Substitutions in a minibinder against a Rubrivirga DUF2442 domain-containing protein

The target was the DUF2442 domain-containing protein from Rubrivirga.

Target sequence: MALRTIVSARPAHEGVLHVRFASGEERLFDTRPFQRSDFFQRLADPGYFAQVRVEAGTVTWPEGHDFDPGTVFARGEEVGASAGRAR

Starting binder sequence: GKRVENMFIIARDPDGAGIREKIPYDTPEPVSVKERAARKIAESYAEKYADNKNITIYVHALIDGENVEVLTATPKGAVETADEAVRILEALQ

Here is the predicted structure of the unmutated complex.
Amino acid sequence: MALRTIVSARPAHEGVLHVRFASGEERLFDTRPFQRSDFFQRLADPGYFAQVRVEAGTVTWPEGHDFDPGTVFARGEEVGASAGRAR
Amino acid sequence: GKRVENMFIIARDPDGAGIREKIPYDTPEPVSVKERAARKIAESYAEKYADNKNITIYVHALIDGENVEVLTATPKGAVETADEAVRILEALQ
């Protein structure tokens, strides 16, 4: 079904989410480019960033920050892609 | 009939980054009442983001586990283009 339904998300490292979709796809989504805006600079705080949760198939934060799942899927890096190519 | 589980107001830029707020409608009310309230909130959000011409305001509803877009608006003026979503909400009555 829709590959753009997020089922879990957690911080991977500073400003980057590890996200899993209902299809089983996983992405590392870098939020740091978005943190340049006043509205999103809040995500630079590690304590706040760690409060990410999934609601209705998307990631959200307590103050309402969100990202479209299609953007996360399209712009996120595939988990393990660079490691697989190291050989 | 389908059940509306939640409604959300969302402001997003073209890159998909946004701010969302859960609309606190968890009781059975007519869809027209919920839609009117959601429209008022969307208009308030459009005014709040008036300086960001590329922002789009959405109202989404979670209906039987499916996320349905019911309204859209822009900061410079309310242009409602989700006629099918409105009909879906009305059919939930």
């Amino acid at each position: 079904m829709a590959l753009r339904t997020i089922v879990s998300a957690r911080p991977a490292h500073e400003g980057v989410l590890h996200v899993r979709f209902a299809s089983g796809e996983e992405r590392l989504f870098d939020t740091r480019p978005f943190q340049r805006s006043d509205f999103f600079q809040r995500l630079a705080d590690p304590g706040y960033f760690a409060q990410v949760r999934v609601e209705a198939g998307t990631v959200t934060w307590p103050e309402g920050h969100d990202f479209d799942p299609g953007t996360v899927f399209a712009r996120g890096e595939e988990v393990g892609a660079s490691a697989g190519r190291a050989r | 009939g389908k059940r509306v589980e939640n409604m959300f107001i969302i402001a997003r830029d073209p890159d998909g980054a946004g701010i969302r707020e859960k609309i606190p409608y968890d009781t059975p009310e007519p869809v027209s009442v919920k839609e009117r309230a959601a429209r008022k909130i969307a208009e308030s959000y459009a005014e709040k983001y008036a300086d960001n011409k590329n922002i789009t305001i959405y109202v989404h509803a979670l209906i039987d586990g499916e996320n349905v877009e019911v309204l859209t608006a822009t900061p410079k003026g309310a242009v409602e283009t989700a006629d099918e979503a409105v009909r879906i909400l009305e059919a939930l009555q």

All structures were predicted, and effects on binding were inferred from the modelled interfaces rather than measured.

Variant 1 introduced F8Y + I10K + N52F into the starting design. Binder Phe8 had packed against target Glu55 and Ala56, while Ile10 and Asn52 grazed target Asp66 and Phe39, respectively. The variant ranked worse. It had no reliable predicted pose, so the loss could not be traced to a contact.

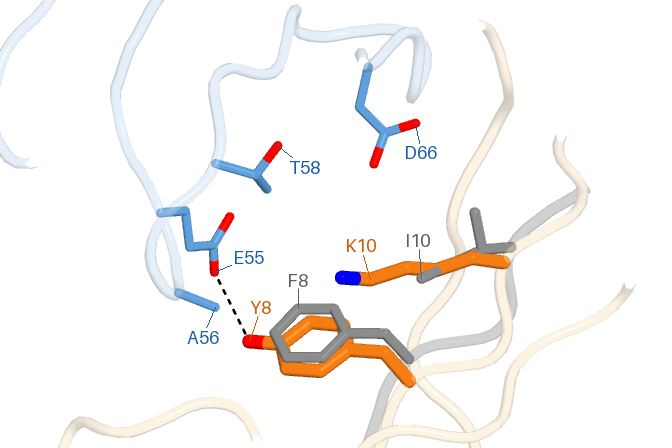
F8Y + I10K near target Glu55, Ala56 and Asp66, with old side chains in gray, new ones in orange and target residues in blue. Dashes in these pictures mark polar contacts in a single prediction; a bond that most other predictions lack is treated as absent in the text.

Variant 2 carried G18V + I19K + L62V. On the binder's second strand, Gly18 had formed a backbone hydrogen bond with target Asp66, and Ile19 had rested on target Gly64 and His65. Leu62 skimmed target Ala56. This was a far poorer predicted binder, with no clear placement. A branched side chain and a new charge may have disturbed the pairing of the two backbones.

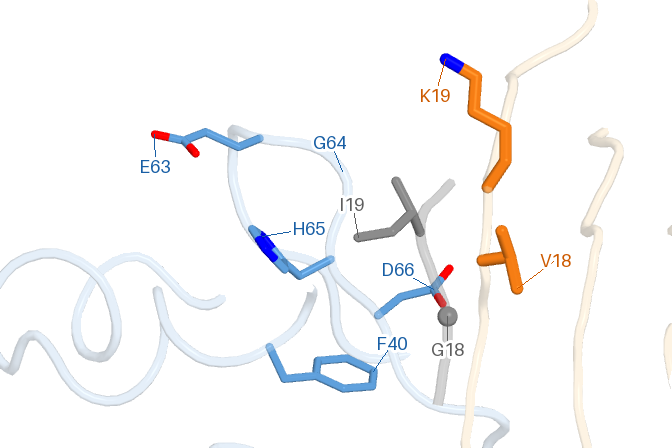
G18V + I19K near target Gly64, His65 and Asp66.

Variant 3 combined G16A + A17G + R20Y + Y49L. Binder Gly16 and Arg20 had paired with the backbone of target Asp68 and Gly64, and Arg20 also formed a salt bridge with target Asp66. Ala17 lay against target Phe34, Phe40 and Phe67, and Tyr49 against target Phe39. The combination ranked far worse and docked unreliably, perhaps because it gave up both a salt bridge and nonpolar packing.

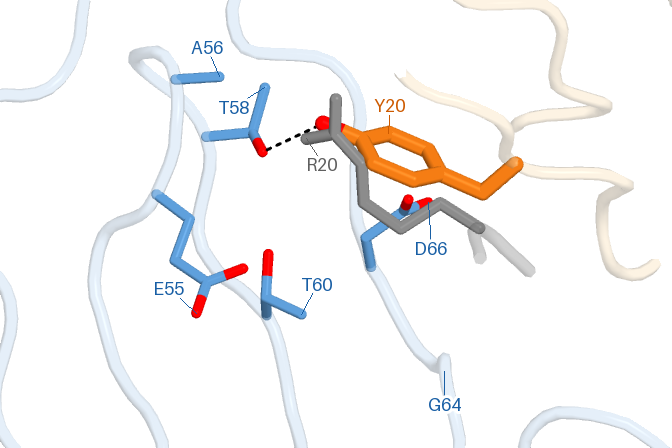
R20Y near target Thr60, Gly64 and Asp66.

In variant 4, R12Y + D15H + A17I + R20L replaced binder Ala17, beside the target's phenylalanines, and three salt-bridging residues: Arg12 (to target Asp66 and Asp68), Asp15 (to target Arg75) and Arg20 (to target Asp66). It ranked far worse, and no dependable complex emerged. Lost charge pairing and crowding at position 17 were both plausible causes.

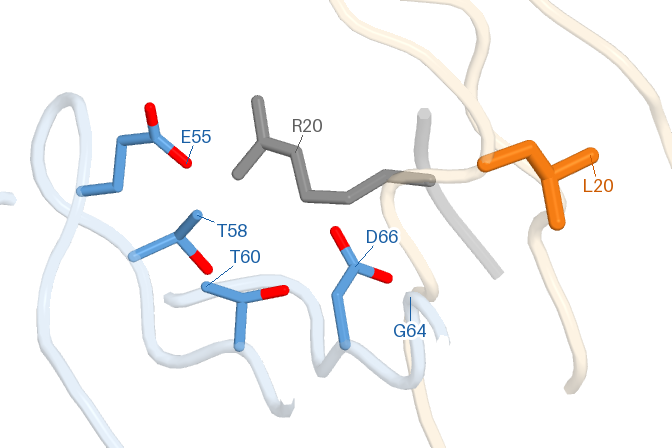
R20L near target Thr60, Gly64 and Asp66, overlaid on the earlier design's pose.

Variant 5 introduced D15R + R20H + E35Q. Besides their salt bridges, binder Asp15, in a loop, had touched target Phe34 and Thr71, and Arg20 had paired with target Gly64. Glu35, in a helix, had no lasting target contact. The variant was a far better predicted binder and became the best design so far. Arg15 kept the backbone hydrogen bond to target Thr71 and packed on target Phe34 and Arg75, despite the like charge. His20 retained the strand pairing, packed on target Thr60, Gly64 and Asp66, and hydrogen-bonded to Asp66 and the Gly64 backbone. Binder Ile19 also reached target Phe39, and binder Asn67 bonded to the backbone of target Ala56. Close packing and hydrogen bonds may have outweighed the two lost salt bridges, although no substitution was tested alone.

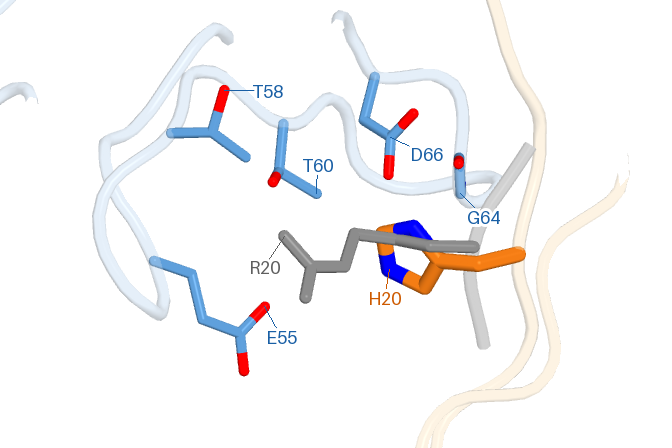
R20H near target Thr60, Gly64 and Asp66.

Variant 6 added D13I + I19R + K22H to variant 5. Binder Asp13 had brushed target Ser37 and Phe39, Ile19 had packed on target Phe39, Gly64 and His65, and Lys22 had formed a salt bridge with target Glu55. The result ranked far worse, with an uncertain pose. Arginine probably suited the Phe39 surface poorly, and mostly neutral histidine would be a weaker partner for Glu55.

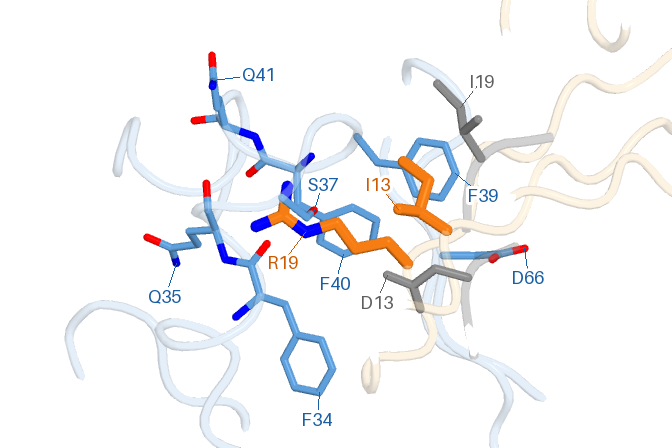
I19R + D13I near target Ser37, Phe39 and Phe40, overlaid on the earlier design's pose.

Variant 7, also built on variant 5, carried F8W + Y58R + A82V + E84K. Binder Phe8, on the first strand, had packed on target Ala56, and the other three residues had no persistent target contact. It ranked better and became the best design so far. Trp8 covered both target Glu55 and Ala56, while the other new residues stayed off the interface. The larger ring was a likely contributor, but indirect effects of the other substitutions could not be excluded.

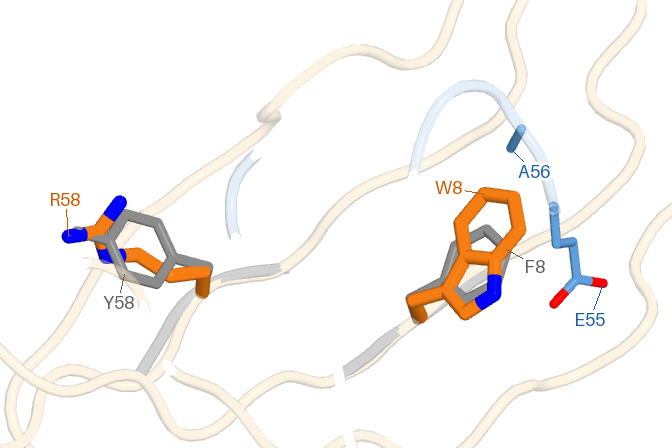
F8W + Y58R, with target Glu55 and Ala56.

Variant 8 applied R15H + G18Y + N67R to variant 7. Binder Arg15 had contacted target Phe34, Thr71 and Arg75, Gly18 had paired with target Asp66, and Asn67 had bonded to target Ala56. This design was a far poorer predicted binder, despite several new contacts. His15 hydrogen-bonded to target Arg75, Tyr18 kept the backbone pairing and packed on target Asp66, Phe67 and Asp68, and Arg67 reached target Thr58 and Asp66. However, the hydrogen bonds to target Thr71 and Ala56 disappeared, and binder Arg12 switched its salt bridge from target Asp66 to Asp68. The displaced interactions may have mattered more than the added ones.

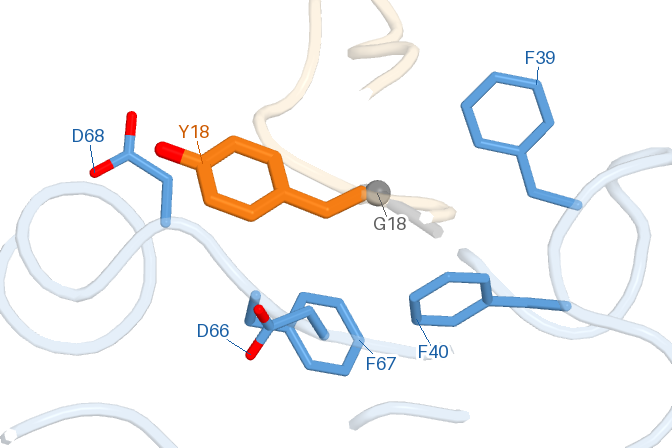
G18Y near target Asp66, Phe67 and Asp68.

Variant 9 comprised A11V + G16W + A17M + G18N. Binder Ala11 had just reached target Phe39, Gly16 and Gly18 had paired with the target backbone, and Ala17 had sat against target Phe40 and Phe67. The ranking was far worse than that of variant 7, and the binder found no settled position. Enlarging three consecutive small residues probably kept the backbones apart.

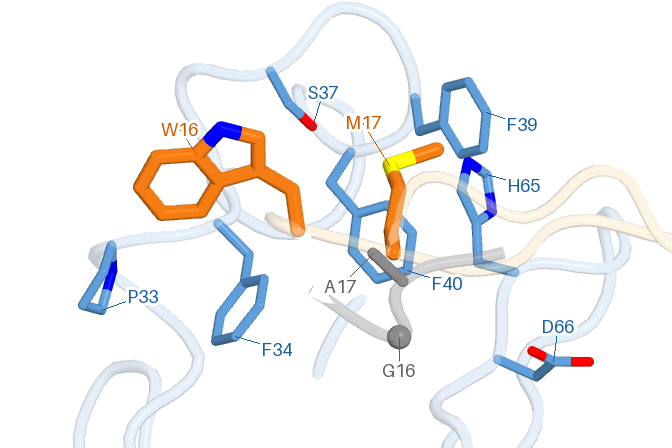
A17M + G16W near target Phe34, Phe39 and Phe40, overlaid on the earlier design's pose.

Variant 10 carried W8F + I19L + K22V + K53P. Binder Trp8 had covered target Glu55 and Ala56, Ile19 had touched target Phe39, Gly64 and His65, and Lys22 had paired with Glu55. Lys53 had no regular target partner. It ranked far worse. Phe8 and Val22 both lost target Glu55, and Leu19 lost target Phe39. An added salt bridge from binder Arg12 to target Asp68 apparently could not compensate.

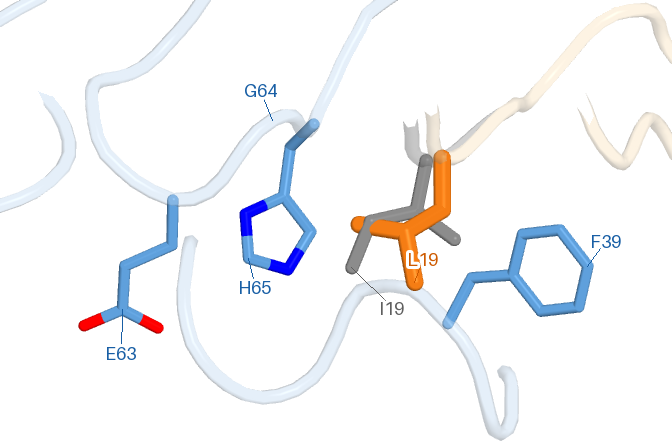
I19L near target Phe39, Gly64 and His65.

Variant 11, R12E + D13G + G18E, altered binder Arg12, which had contacted target Asp66 and Asp68, Asp13, at the fringe of target Phe39, and Gly18, paired with Asp66. A far poorer predicted binder resulted, with no trustworthy pose. The two target aspartates would be expected to repel the new glutamates.

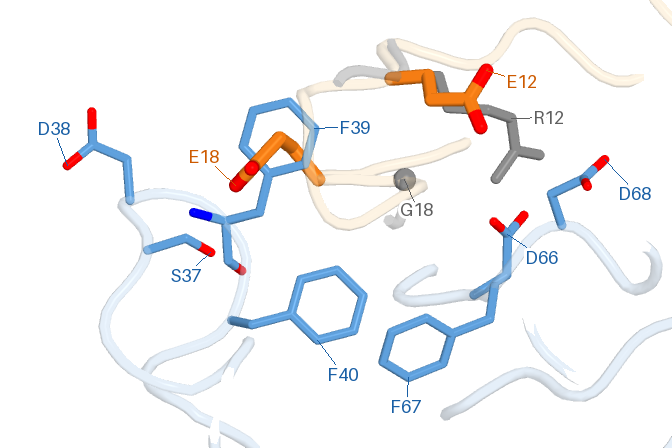
G18E + R12E near target Asp66, Phe67 and Asp68, overlaid on the earlier design's pose.

Variant 12 introduced R12Y + R15K + Y49F. Binder Arg12 had formed a salt bridge with target Asp66, Arg15 had packed on target Phe34 and Arg75, and Tyr49 on target Phe39. It ranked far worse, and the pose shifted. Tyr12 offered Asp66 a hydrogen bond but no charge, Lys15 no longer packed on Arg75, and binder Ile19 left target His65. Phe49 still met Phe39, suggesting that the two arginines were the greater loss.

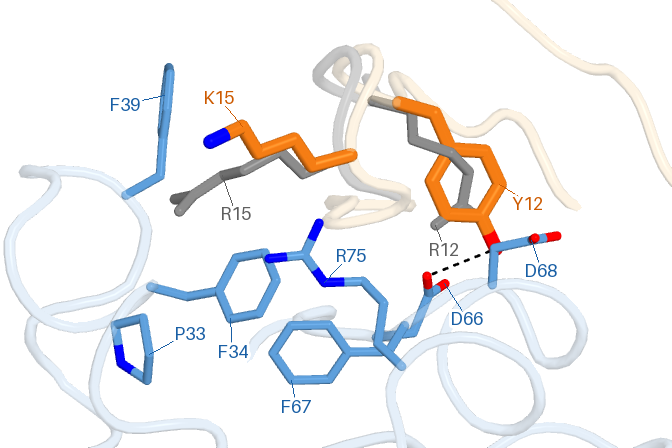
R15K + R12Y near target Phe34, Asp66, Asp68 and Arg75.

Variant 13 combined G16Y + G18E + I19R + I55Y. The two binder glycines had paired with target Asp68 and Asp66, and both isoleucines had packed on target Phe39. The design ranked far worse and could not be placed with confidence. Added bulk and charge along the paired strand were likely causes.

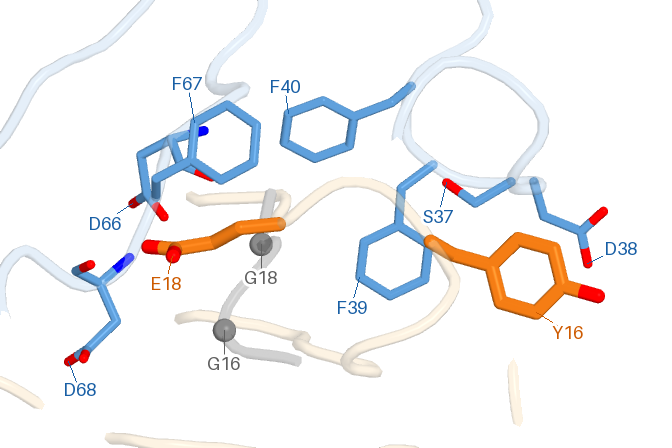
G18E + G16Y near target Phe39, Asp66 and Asp68, overlaid on the earlier design's pose.

In variant 14, R12Q + R15Q + G18Y + L62F replaced the binder arginines facing target Asp66 and Phe34, the glycine paired with Asp66, and a leucine bordering target Ala56. It was a far poorer predicted binder, and its docking was ambiguous. Glutamine lacks arginine's charge and broad, flat end, which may have mattered at both sites.

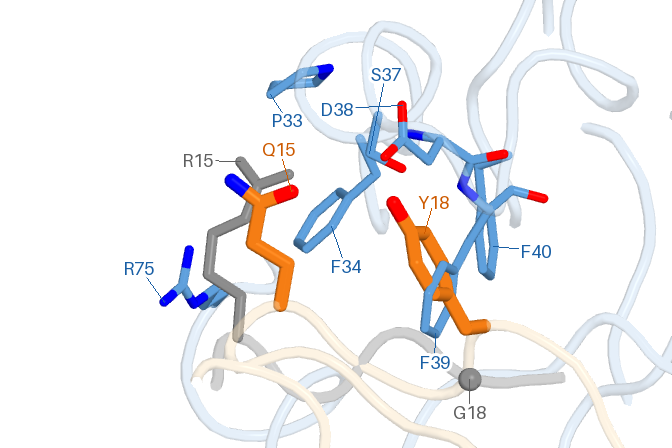
G18Y + R15Q near target Phe34, Phe39 and Arg75, overlaid on the earlier design's pose.

Variant 15 carried W8N + G16F + N67Y. Binder Trp8 and Asn67 had both contacted target Ala56, and Gly16 had paired with target Asp68. The variant ranked far worse, leaving no credible pose. It may have lost the packing around Ala56, crowded the strand at position 16, or both.

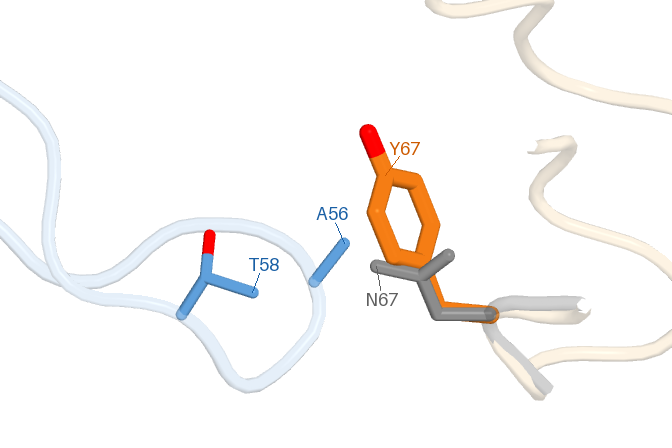
N67Y near target Ala56 and Thr58, overlaid on the earlier design's pose.

Variant 16 introduced A11Y + G16K + H20Q. Binder Ala11 had grazed target Phe39, Gly16 had paired with target Asp68, and His20 had hydrogen-bonded to target Thr60, Gly64 and Asp66. It ranked far worse, with no well-defined complex. Losing Gly16 or the histidine ring could each have been responsible.

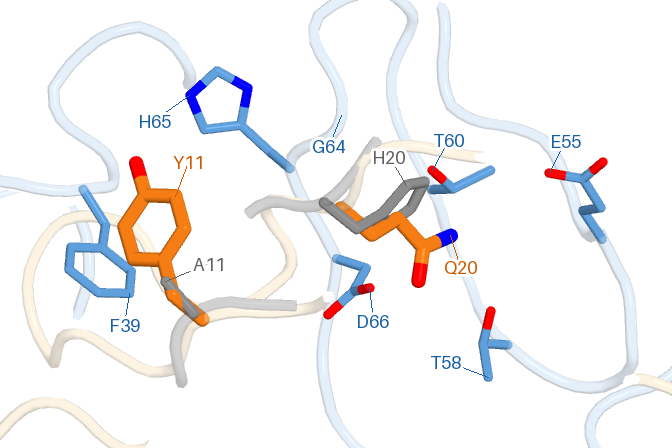
H20Q + A11Y near target Phe39, Thr60, Gly64 and Asp66, overlaid on the earlier design's pose.

Variant 17 comprised R15S + A17Q + Y49E + E66I. Binder Arg15 had rested on target Phe34 and Arg75, Ala17 on target Phe40 and Phe67, and Tyr49 on target Phe39. Binder Glu66 had no stable target contact. This was a far poorer predicted binder with an unresolved pose, probably because polar side chains packed poorly against the target's aromatic rings.

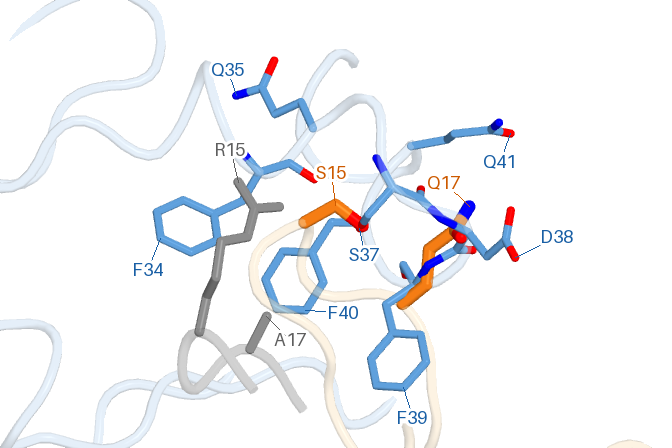
R15S + A17Q near target Phe34, Phe39 and Phe40, overlaid on the earlier design's pose.

Variant 18 carried W8Y + R15V + A17K + I19Y. Binder Trp8 had packed on target Glu55 and Ala56, while Arg15, Ala17 and Ile19 together had covered the four target phenylalanines at the site. It ranked far worse and gave no convincing pose. A long, charged lysine among those rings was one likely cause.

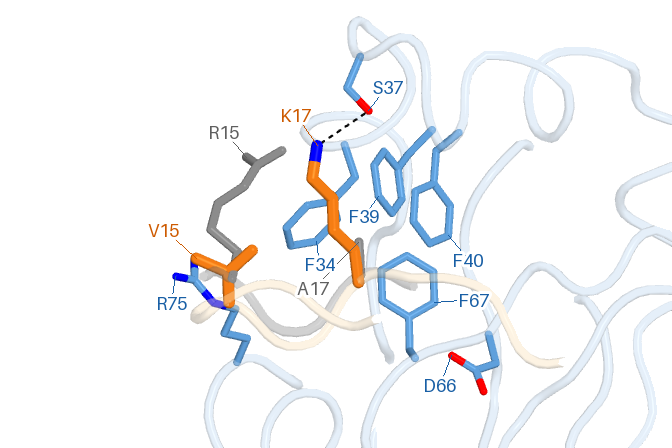
A17K + R15V near target Phe34, Phe40, Phe67 and Arg75.

The best design overall was variant 7, which differed from the start by F8W + D15R + R20H + E35Q + Y58R + A82V + E84K. It ranked far better than the starting design, and its interface was predicted with confidence.

Final binder sequence: GKRVENMWIIARDPRGAGIHEKIPYDTPEPVSVKQRAARKIAESYAEKYADNKNITIRVHALIDGENVEVLTATPKGAVETVDKAVRILEALQ

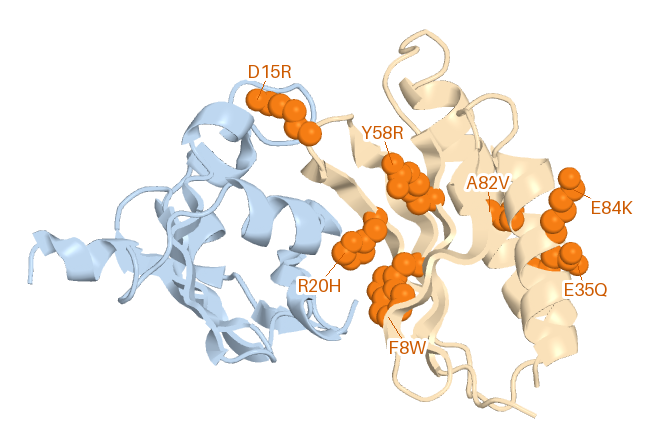
The final complex, with the target in pale blue, the binder in pale orange and side chains that differ from the start as orange spheres.

Overall, the predictions favored a binder strand whose backbone paired with target Gly64, Asp66 and Asp68. Along it they favored glycine at 16 and 18, a small alanine at 17 against target Phe40 and Phe67, isoleucine at 19 against target Phe39, and histidine at 20 hydrogen-bonding to target Thr60, Gly64 and Asp66. Around this strand, the preferred design had a large aromatic ring at 8 over target Glu55 and Ala56, positive charges at 12 and 22 for target Asp66 and Glu55, and arginine at 15 across target Phe34 and Arg75. Binder Tyr49 and Ile55 enclosed target Phe39, and binder Asn67 bonded to the backbone of target Ala56. The predictions argued against bulk at 16 to 18, charged residues facing the phenylalanines and acidic residues near the target's aspartates. Because substitutions were always made in groups, the preference at any single position remained an inference.